# A minibinder against a Shewanella RNA 2',3'-cyclic phosphodiesterase

Target phosphodiesterase: MPTQTKRVFLGFSLSQTQTQAITAIQVQLPNNVRLVPSANLHMTLAFFGAATPAQLSALIDKVNRLHKPKFSVTLDTLSHWAKPKILCLRGDASDNRLLQLALDTQSLANELGLHCSEHHYNPHITLSRKAKAEVSGVDYQAIILHPKRLQLFESHPGPNGVEYPTLHSWPLS

Starting binder: MAIWERPFDLERMSAAELARLAREALDSGDPDAWSFLDDVLFEAWRLVLEHGPDPEILRLQARYDREFMSQ

Predicted starting complex, target first:
């Protein structure tokens, strides 16, 4: 049996316009942080960590059956999260459809013995890693997301850094 | 001198050597170890993909993910 474990997560890609807006924020950040490359920008729904092939197959089957509604989320707050050392643009899951989708995917992770977040879902786009402090004086506008697809990504170590190839994709409806 | 301040050739190290570095960095609790730890586990995961699962690397990666990849 194949033993290829993959690190996987569910999330949403950004449009070209949304990516440009994020890049405009990133160029204002201190030069001692590690910026997330444009190709890697996303909003995570659920991080599952390492999944065996059996866990991955079961995860895909369960997500196939899940209700996956369209939603809207506004990301309007530039924040520093001190423990993970990230700078992010965040919002609140005030749209109950997004909140319920996050809760449902946490439940699936738990059922499958995958990594499951222990706290409230905080929708965000990570802008940089290795950020030791808050930043000020950043000029930006809120970004509104209306994703059309939910994607299952792999976190894969590529030749030029981490890559997030899509393993599976589902329409939101 | 902290291990995260030393020049290691991570791409040439074994899974066991990388696991030792990651464990020491995680156990230190020092926020300055973050960049080093990220680099070590990146290379360690490359070895998992090439040579199959390594229980200690899987456990260390899960610990890192829990503390640093999710809020």
């Amino acid at each position: 049996m194949p033993t290829q474990t993959k690190r996987v997560f569910l999330g949403f890609s950004l449009s070209q316009t949304q990516t440009q807006a994020i890049t405009a924020i990133q160029v204002q950040l201190p030069n001692n942080v590690r910026l997330v490359p444009s190709a890697n920008l996303h909003m995570t729904l659920a991080f599952f960590g390492a999944a065996t092939p059996a866990q991955l197959s079961a995860l895909i089957d369960k997500v196939n059956r899940l209700h996956k509604p369209k939603f809207s989320v506004t990301l309007d707050t530039l924040s520093h999260w001190a423990k993970p050392k990230i700078l992010c643009l965040r919002g609140d899951a005030s749209d109950n459809r997004l909140l319920q989708l996050a809760l449902d995917t946490q439940s699936l992770a738990n059922e499958l013995g995958l990594h499951c977040s222990e706290h409230h879902y905080n929708p965000h786009i990570t802008l940089s890693r290795k950020a030791k402090a808050e930043v000020s004086g950043v000029d930006y506008q809120a970004i509104i997301l209306h994703p059309k697809r939910l994607q299952l990504f792999e976190s894969h170590p590529g030749p030029n850094g981490v890559e997030y190839p899509t393993l599976h994709s589902w329409p939101l409806s | 001198m902290a291990i995260w301040e030393r020049p290691f050739d991570l791409e040439r190290m074994s899974a066991a050597e990388l696991a030792r570095l990651a464990r020491e960095a995680l156990d230190s609790g020092d926020p300055d170890a973050w960049s080093f730890l990220d680099d070590v586990l990146f290379e360690a995961w490359r070895l998992v993909l090439e040579h199959g699962p390594d229980p200690e690397i899987l456990r260390l990666q899960a610990r890192y993910d829990r503390e640093f990849m999710s809020q």

The site on the target combined basic side chains (Arg7, Arg34, Lys83, Lys85, Arg129 and Lys130), the aromatic rings of Phe47 and Trp81, and a loop running from His156 to Val162. The 71-residue binder faced it with helix 2, helix 3 and the tail that follows them.

Nothing was measured in a lab: the structures and the effect of each change were all predicted by computer. Each step made one or two swaps in the incumbent, the best design up to that point.

## The tail and the edges of the interface

The first step put arginine in place of Ser70, a tail residue that hydrogen-bonded to the target's His115. The swap was predicted to impair binding, and the starting design stayed. The variant could not be placed reliably on the target, so it is only a guess that a long, positive side chain fitted poorly near so basic a surface.

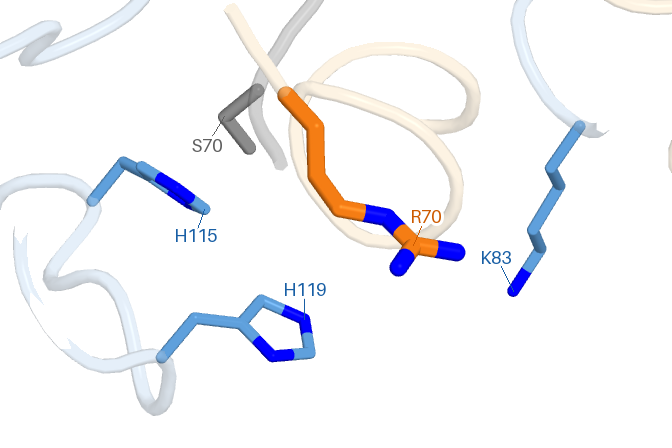
Arginine in place of Ser70 near target Lys83, His115 and His119, with the old side chain gray, the new one orange and the target's residues blue. In every panel, a dashed line is a polar contact in that particular model; the discussion ignores those that don't recur across predictions.

Next came alanine in place of Asp32, which had no consistent partner, and valine in place of Glu67, which grazed the target's Lys83. The pair was computed to be unfavorable and was dropped. No trustworthy complex emerged. Removing acids may have weakened attraction to the basic site, but neither swap was tested alone.

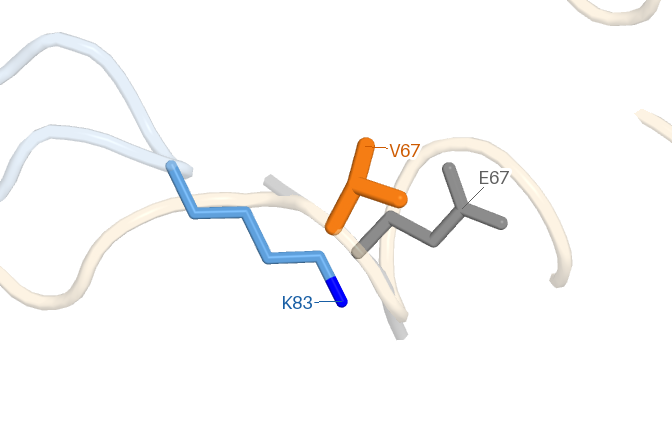
Valine in place of Glu67 beside target Lys83, with the variant superimposed on the earlier design's pose.

## Helix 2 and the basic patch

Serine in place of Trp34 was combined with glutamate in place of Asp38. The tryptophan had rested against the target's Lys85 and Arg129, while the aspartate made no lasting contact. Together they were predicted to improve binding greatly, and both entered the incumbent. Ser34 hydrogen-bonded to the backbone of target Lys83, and Glu38 formed a salt bridge with target Arg129. Glutamate's extra methylene probably supplied the reach, and losing the bulky indole may have cleared the way, though the credit cannot be divided.

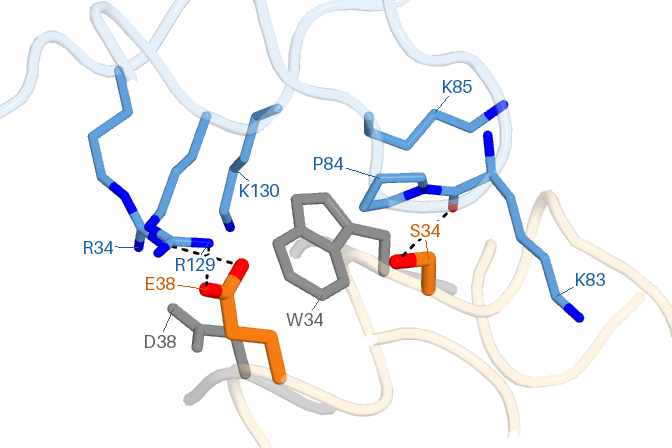
Serine in place of Trp34 and glutamate in place of Asp38, among target Arg34, Lys83, Pro84, Lys85, Arg129 and Lys130.

The binder's Asp39 now formed salt bridges with the target's Arg34 and Lys130. Asparagine in place of Asp39 was computed to be strongly unfavorable and was not kept. The variant's position on the target was uncertain. Since asparagine is about the same size but neutral, the charge was probably what mattered.

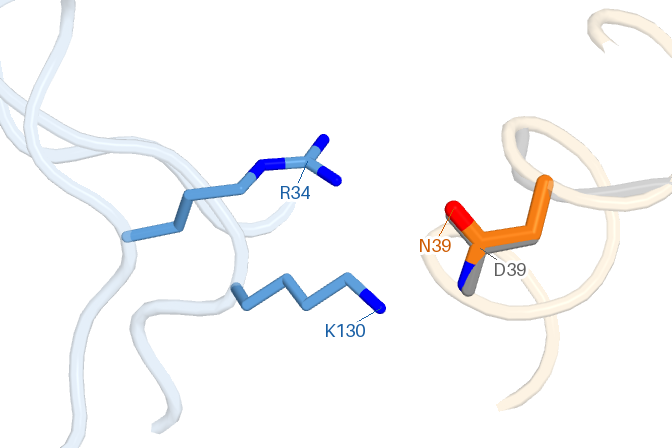
Asparagine in place of Asp39 near target Arg34 and Lys130, with the variant overlaid on the earlier pose.

## Around the target's Arg7, Phe47 and Trp81

On helix 3, arginine went in place of Asp65, which had paired with the target's Arg7 and leaned on its Phe47. This was predicted to impair binding severely, so the aspartate stayed. There was no dependable arrangement to inspect, but reversing the charge presumably turned attraction to Arg7 into repulsion.

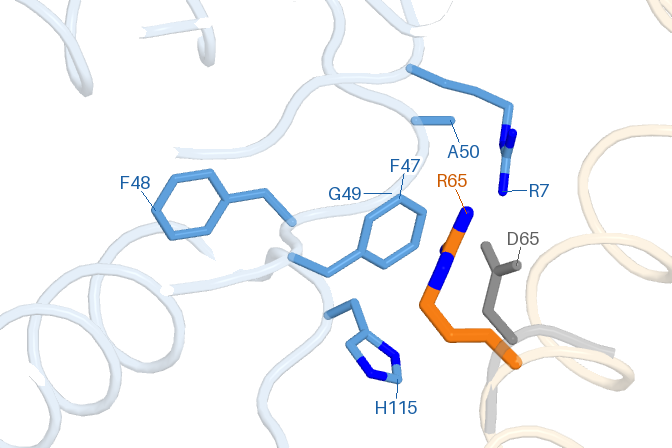
Arginine in place of Asp65 near target Arg7, Phe47 and His115, with the variant set onto the earlier pose.

Another step put methionine in place of Trp45 and phenylalanine in place of Gln71. The tryptophan had spanned the target's Thr5, Arg7, Ala50 and Pro157, and the glutamine lay against its Trp81. Predicted binding was essentially unchanged, and the incumbent stood. Met45 only brushed target Pro157, while Phe71 settled at a different spot, against target Thr44 and Tyr121. The binder's Leu49 moved from target Pro157 to His156, and its Pro53 reached target Pro2. A loss at one position may have offset a gain at the other.

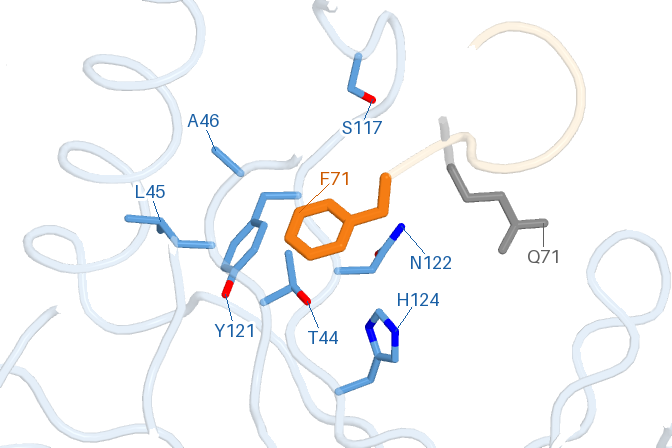
Phenylalanine in place of Gln71 near target Thr44, Tyr121 and His124, with the old binder superimposed on the new pose.

Tyrosine in place of Gln71, the neighbor of target Trp81, was then tried alone. It was computed to be highly favorable and was carried forward. Tyr71 lay against the target's Trp81 and Pro84. The binder's Glu67 also gained contact and a salt bridge with target Lys83, and its Met69 gained a backbone hydrogen bond to target His115. Aromatic rings pack well against tryptophan and proline, so the tyrosine probably anchored the tail and steadied its neighbors.

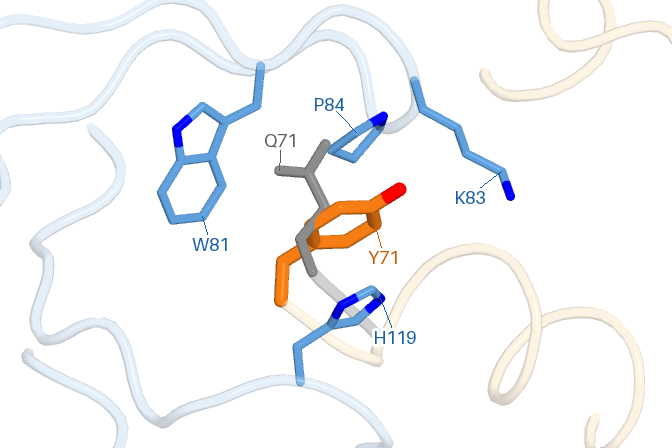
Tyrosine in place of Gln71, with target Trp81, Lys83, Pro84 and His119.

Serine in place of Asp65 revisited the residue that contacted the target's Arg7 and Phe47. The swap was predicted to impair binding sharply and was discarded. Ser65 touched target His115 instead. The binder's Gln61 hydrogen-bonded to target Arg7 and its Ser70 met target Trp81, but the contacts just gained by Glu67 and Met69 disappeared. With both a neutral and a positive replacement faring badly, the salt bridge to Arg7 looked important.

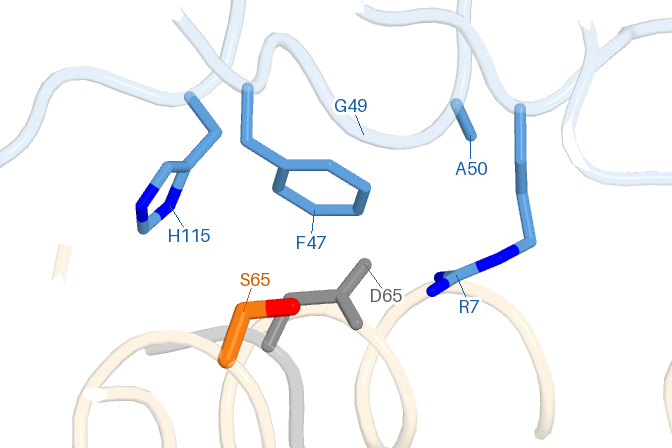
Serine in place of Asp65, with target Arg7, Phe47, Gly49, Ala50 and His115.

In the tail, Met69 rested on the target's Phe47 and made its backbone hydrogen bond to target His115. Arginine in place of Met69 was computed to be roughly neutral and was not adopted. Arg69 still lay on Phe47, but its charge came close to the target's Arg7 and Arg129, and the binder's Glu67 lost its packing and salt bridge with target Lys83. Arginine's aliphatic stem may have stood in for methionine, though the contacts did not explain why the like charges cost so little.

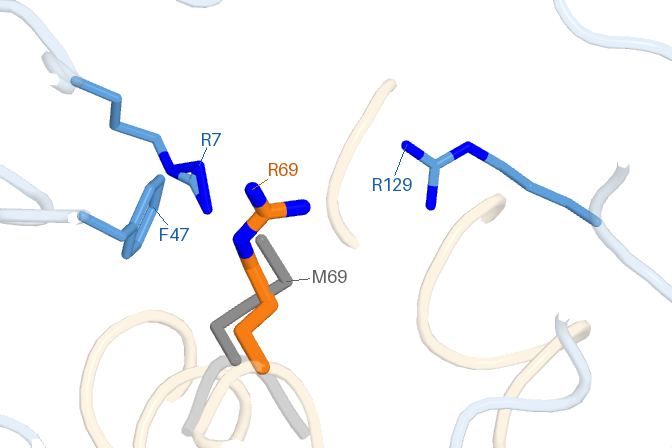
Arginine in place of Met69, with target Arg7, Phe47 and Arg129.

## The target's lysines and its Pro157 loop

Tyrosine in place of Ser34 came with isoleucine in place of Arg46. The serine had bonded to the backbone of target Lys83, and the arginine had lain along target Pro157. The combination was computed to be very unfavorable, leaving the incumbent as it was. No reliable binding geometry was found. A large ring at binder position 34 may have crowded the site, consistent with the earlier gain when tryptophan left, but the isoleucine could equally have been responsible.

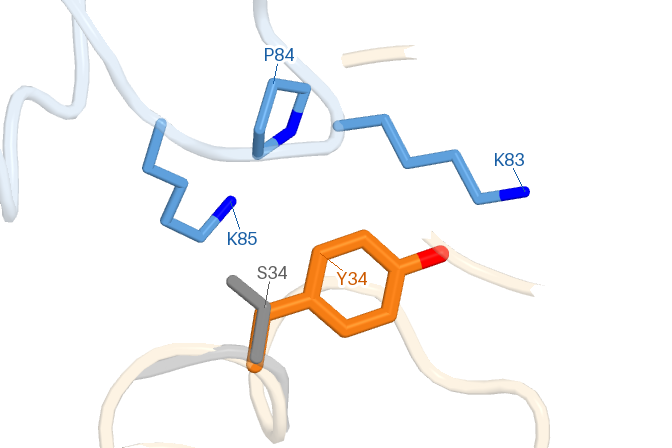
Tyrosine in place of Ser34 near target Lys83, Pro84 and Lys85, with the variant overlaid on the earlier pose.

Aspartate in place of Ser35, which sat against the target's Lys130, left predicted binding about where it was, and the serine stayed. Asp35 kept that contact and formed a salt bridge with target Lys85, while the binder's Asp32 lost its own bridge to the same lysine. Apparently one acid had simply taken over from another.

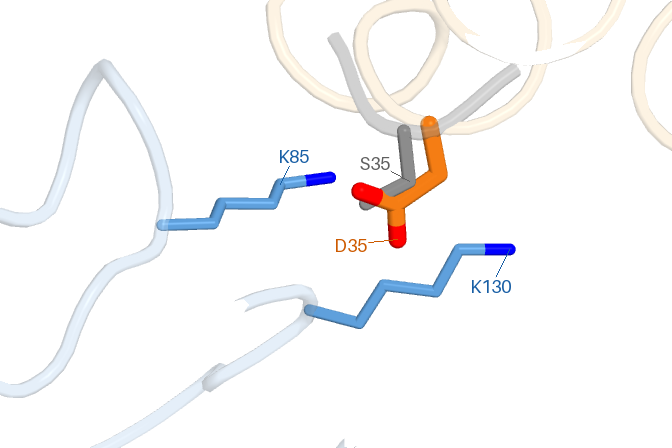
Aspartate in place of Ser35, with target Lys85 and Lys130.

The binder's Phe42 covered the target's Pro157, Gly161 and Val162. Isoleucine in place of Phe42 made no appreciable computed difference and was not retained. Of those partners, Ile42 reached only Val162. The binder's Arg46 gained a hydrogen bond to the backbone of target Pro157, and its Glu67 lost a backbone hydrogen bond to target Lys83. A smaller hydrophobic side chain seemed sufficient here.

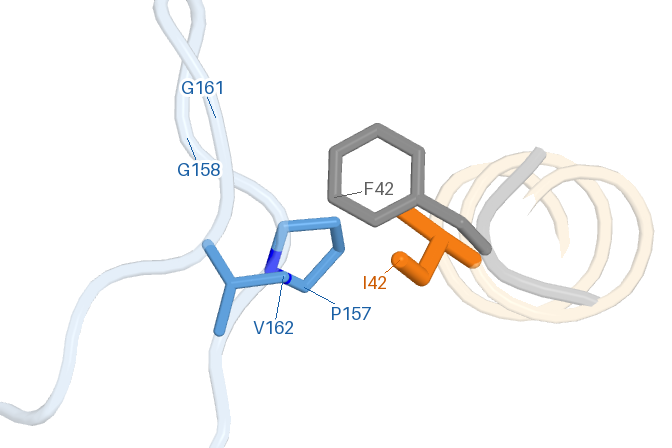
Isoleucine in place of Phe42, with target Pro157, Gly158, Gly161 and Val162.

Threonine in place of Leu49 was paired with lysine in place of Tyr71. The leucine had touched the target's Gln4 and Pro157, and the tyrosine its Trp81 and Pro84. This step was predicted to impair binding heavily, and neither swap was kept. Thr49 merely skimmed target Gln4, His156 and Pro157, and Lys71 scarcely reached target His119. The binder's Trp45 came away from target Lys6, and its Glu67 lost its packing and salt bridge with target Lys83. Losing the aromatic anchor was a likely cause, although the shorter, more polar threonine may have contributed.

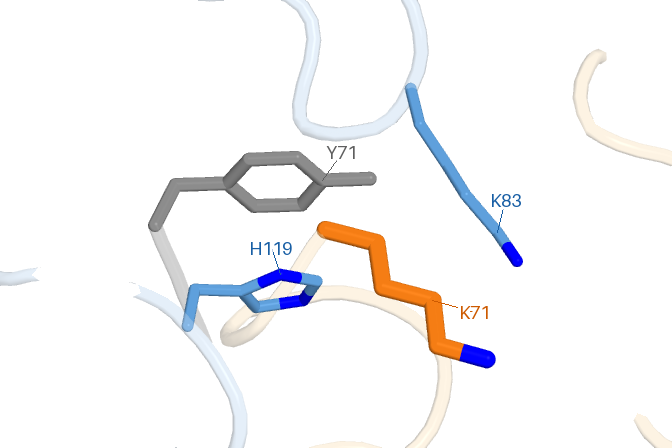
Lysine in place of Tyr71 near target Lys83 and His119, with the old binder set onto the new pose.

Early in helix 2, aspartate went in place of Pro31, which had only glancing contact with the target's Lys83 and Lys85. The swap was predicted to improve binding, and the variant became the incumbent. Asp31 rested against Lys83, while the binder's Glu67 lost its backbone hydrogen bond to that lysine. Asp31 formed no salt bridge, so the gain may have come from closer packing or longer-range attraction to the basic patch.

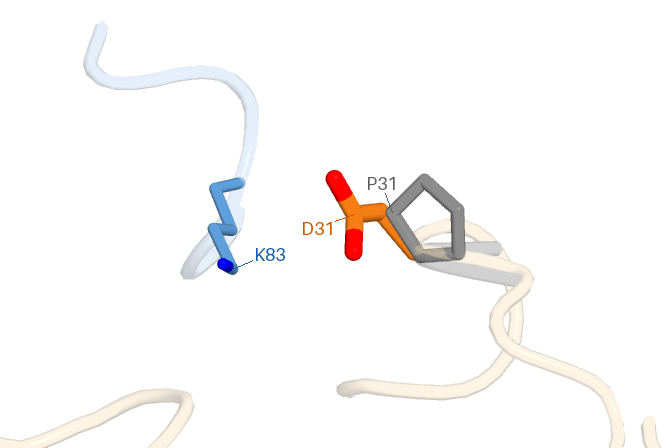
Aspartate in place of Pro31, beside target Lys83.

Tyrosine in place of Phe42 was tried with isoleucine in place of Phe68. Phe42 had lain on the target's Pro157, Gly161 and Val162, and Phe68 on its Lys83. The pair was computed to be unfavorable and was set aside. Tyr42 kept the old contacts and added hydrogen bonds to the backbone of target Gly158 and Gly161, and Ile68 still touched Lys83. The binder's Glu67 traded packing against Lys83 for a backbone hydrogen bond, while its Ser35 and Trp45 lost target Lys130 and Ala50, respectively. The new bonds may not have repaid the lost packing, but neither swap could be blamed alone.

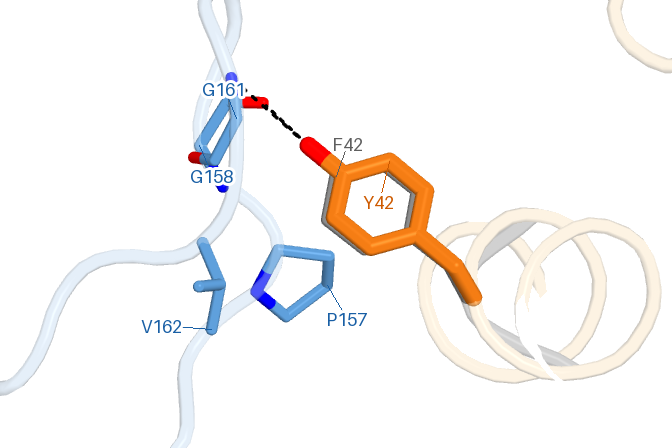
Tyrosine in place of Phe42, with target Pro157, Gly158, Gly161 and Val162.

## The whole interface

The best design overall: MAIWERPFDLERMSAAELARLAREALDSGDDDASSFLEDVLFEAWRLVLEHGPDPEILRLQARYDREFMSY

It carried aspartate in place of Pro31, serine in place of Trp34, glutamate in place of Asp38 and tyrosine in place of Gln71. Its interface was modelled with confidence, and it was predicted to bind far better than the starting design.

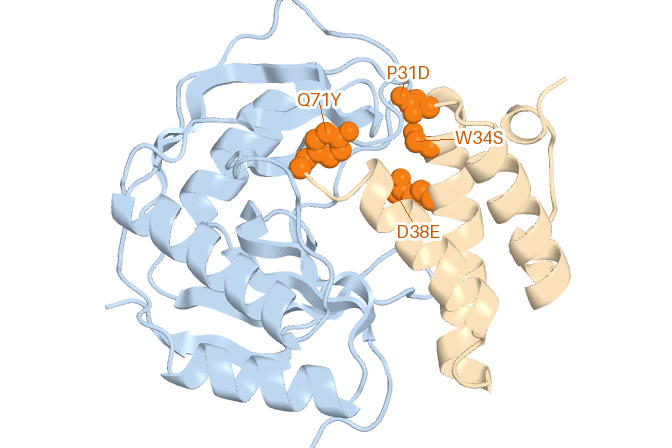
The whole final complex, with the target pale blue, the binder pale orange and the side chains that differ from the start as orange spheres.

The predictions favored a binder whose acids reach the target's basic side chains. The clearest cases were Asp39 against target Arg34 and Lys130, and Asp65 against target Arg7. Aspartate at binder position 31 helped beside target Lys83, as did the combination of a small serine at 34 and a glutamate at 38, which finally bridged target Arg34 and Arg129. They also strongly favored tyrosine at 71, against target Trp81 and Pro84. The binder's Phe42, Trp45, Arg46 and Leu49 covered the target's Pro157 loop, with isoleucine tolerated at 42.

The predictions argued against removing the charge at binder positions 39 or 65, and against arginine at 70. Less certainly, because the swaps came in pairs, they disfavored a bulky ring at 34, lysine at 71 and loss of the acids at 32 and 67. An added acid brought no predicted gain when it merely took over a lysine that was already paired.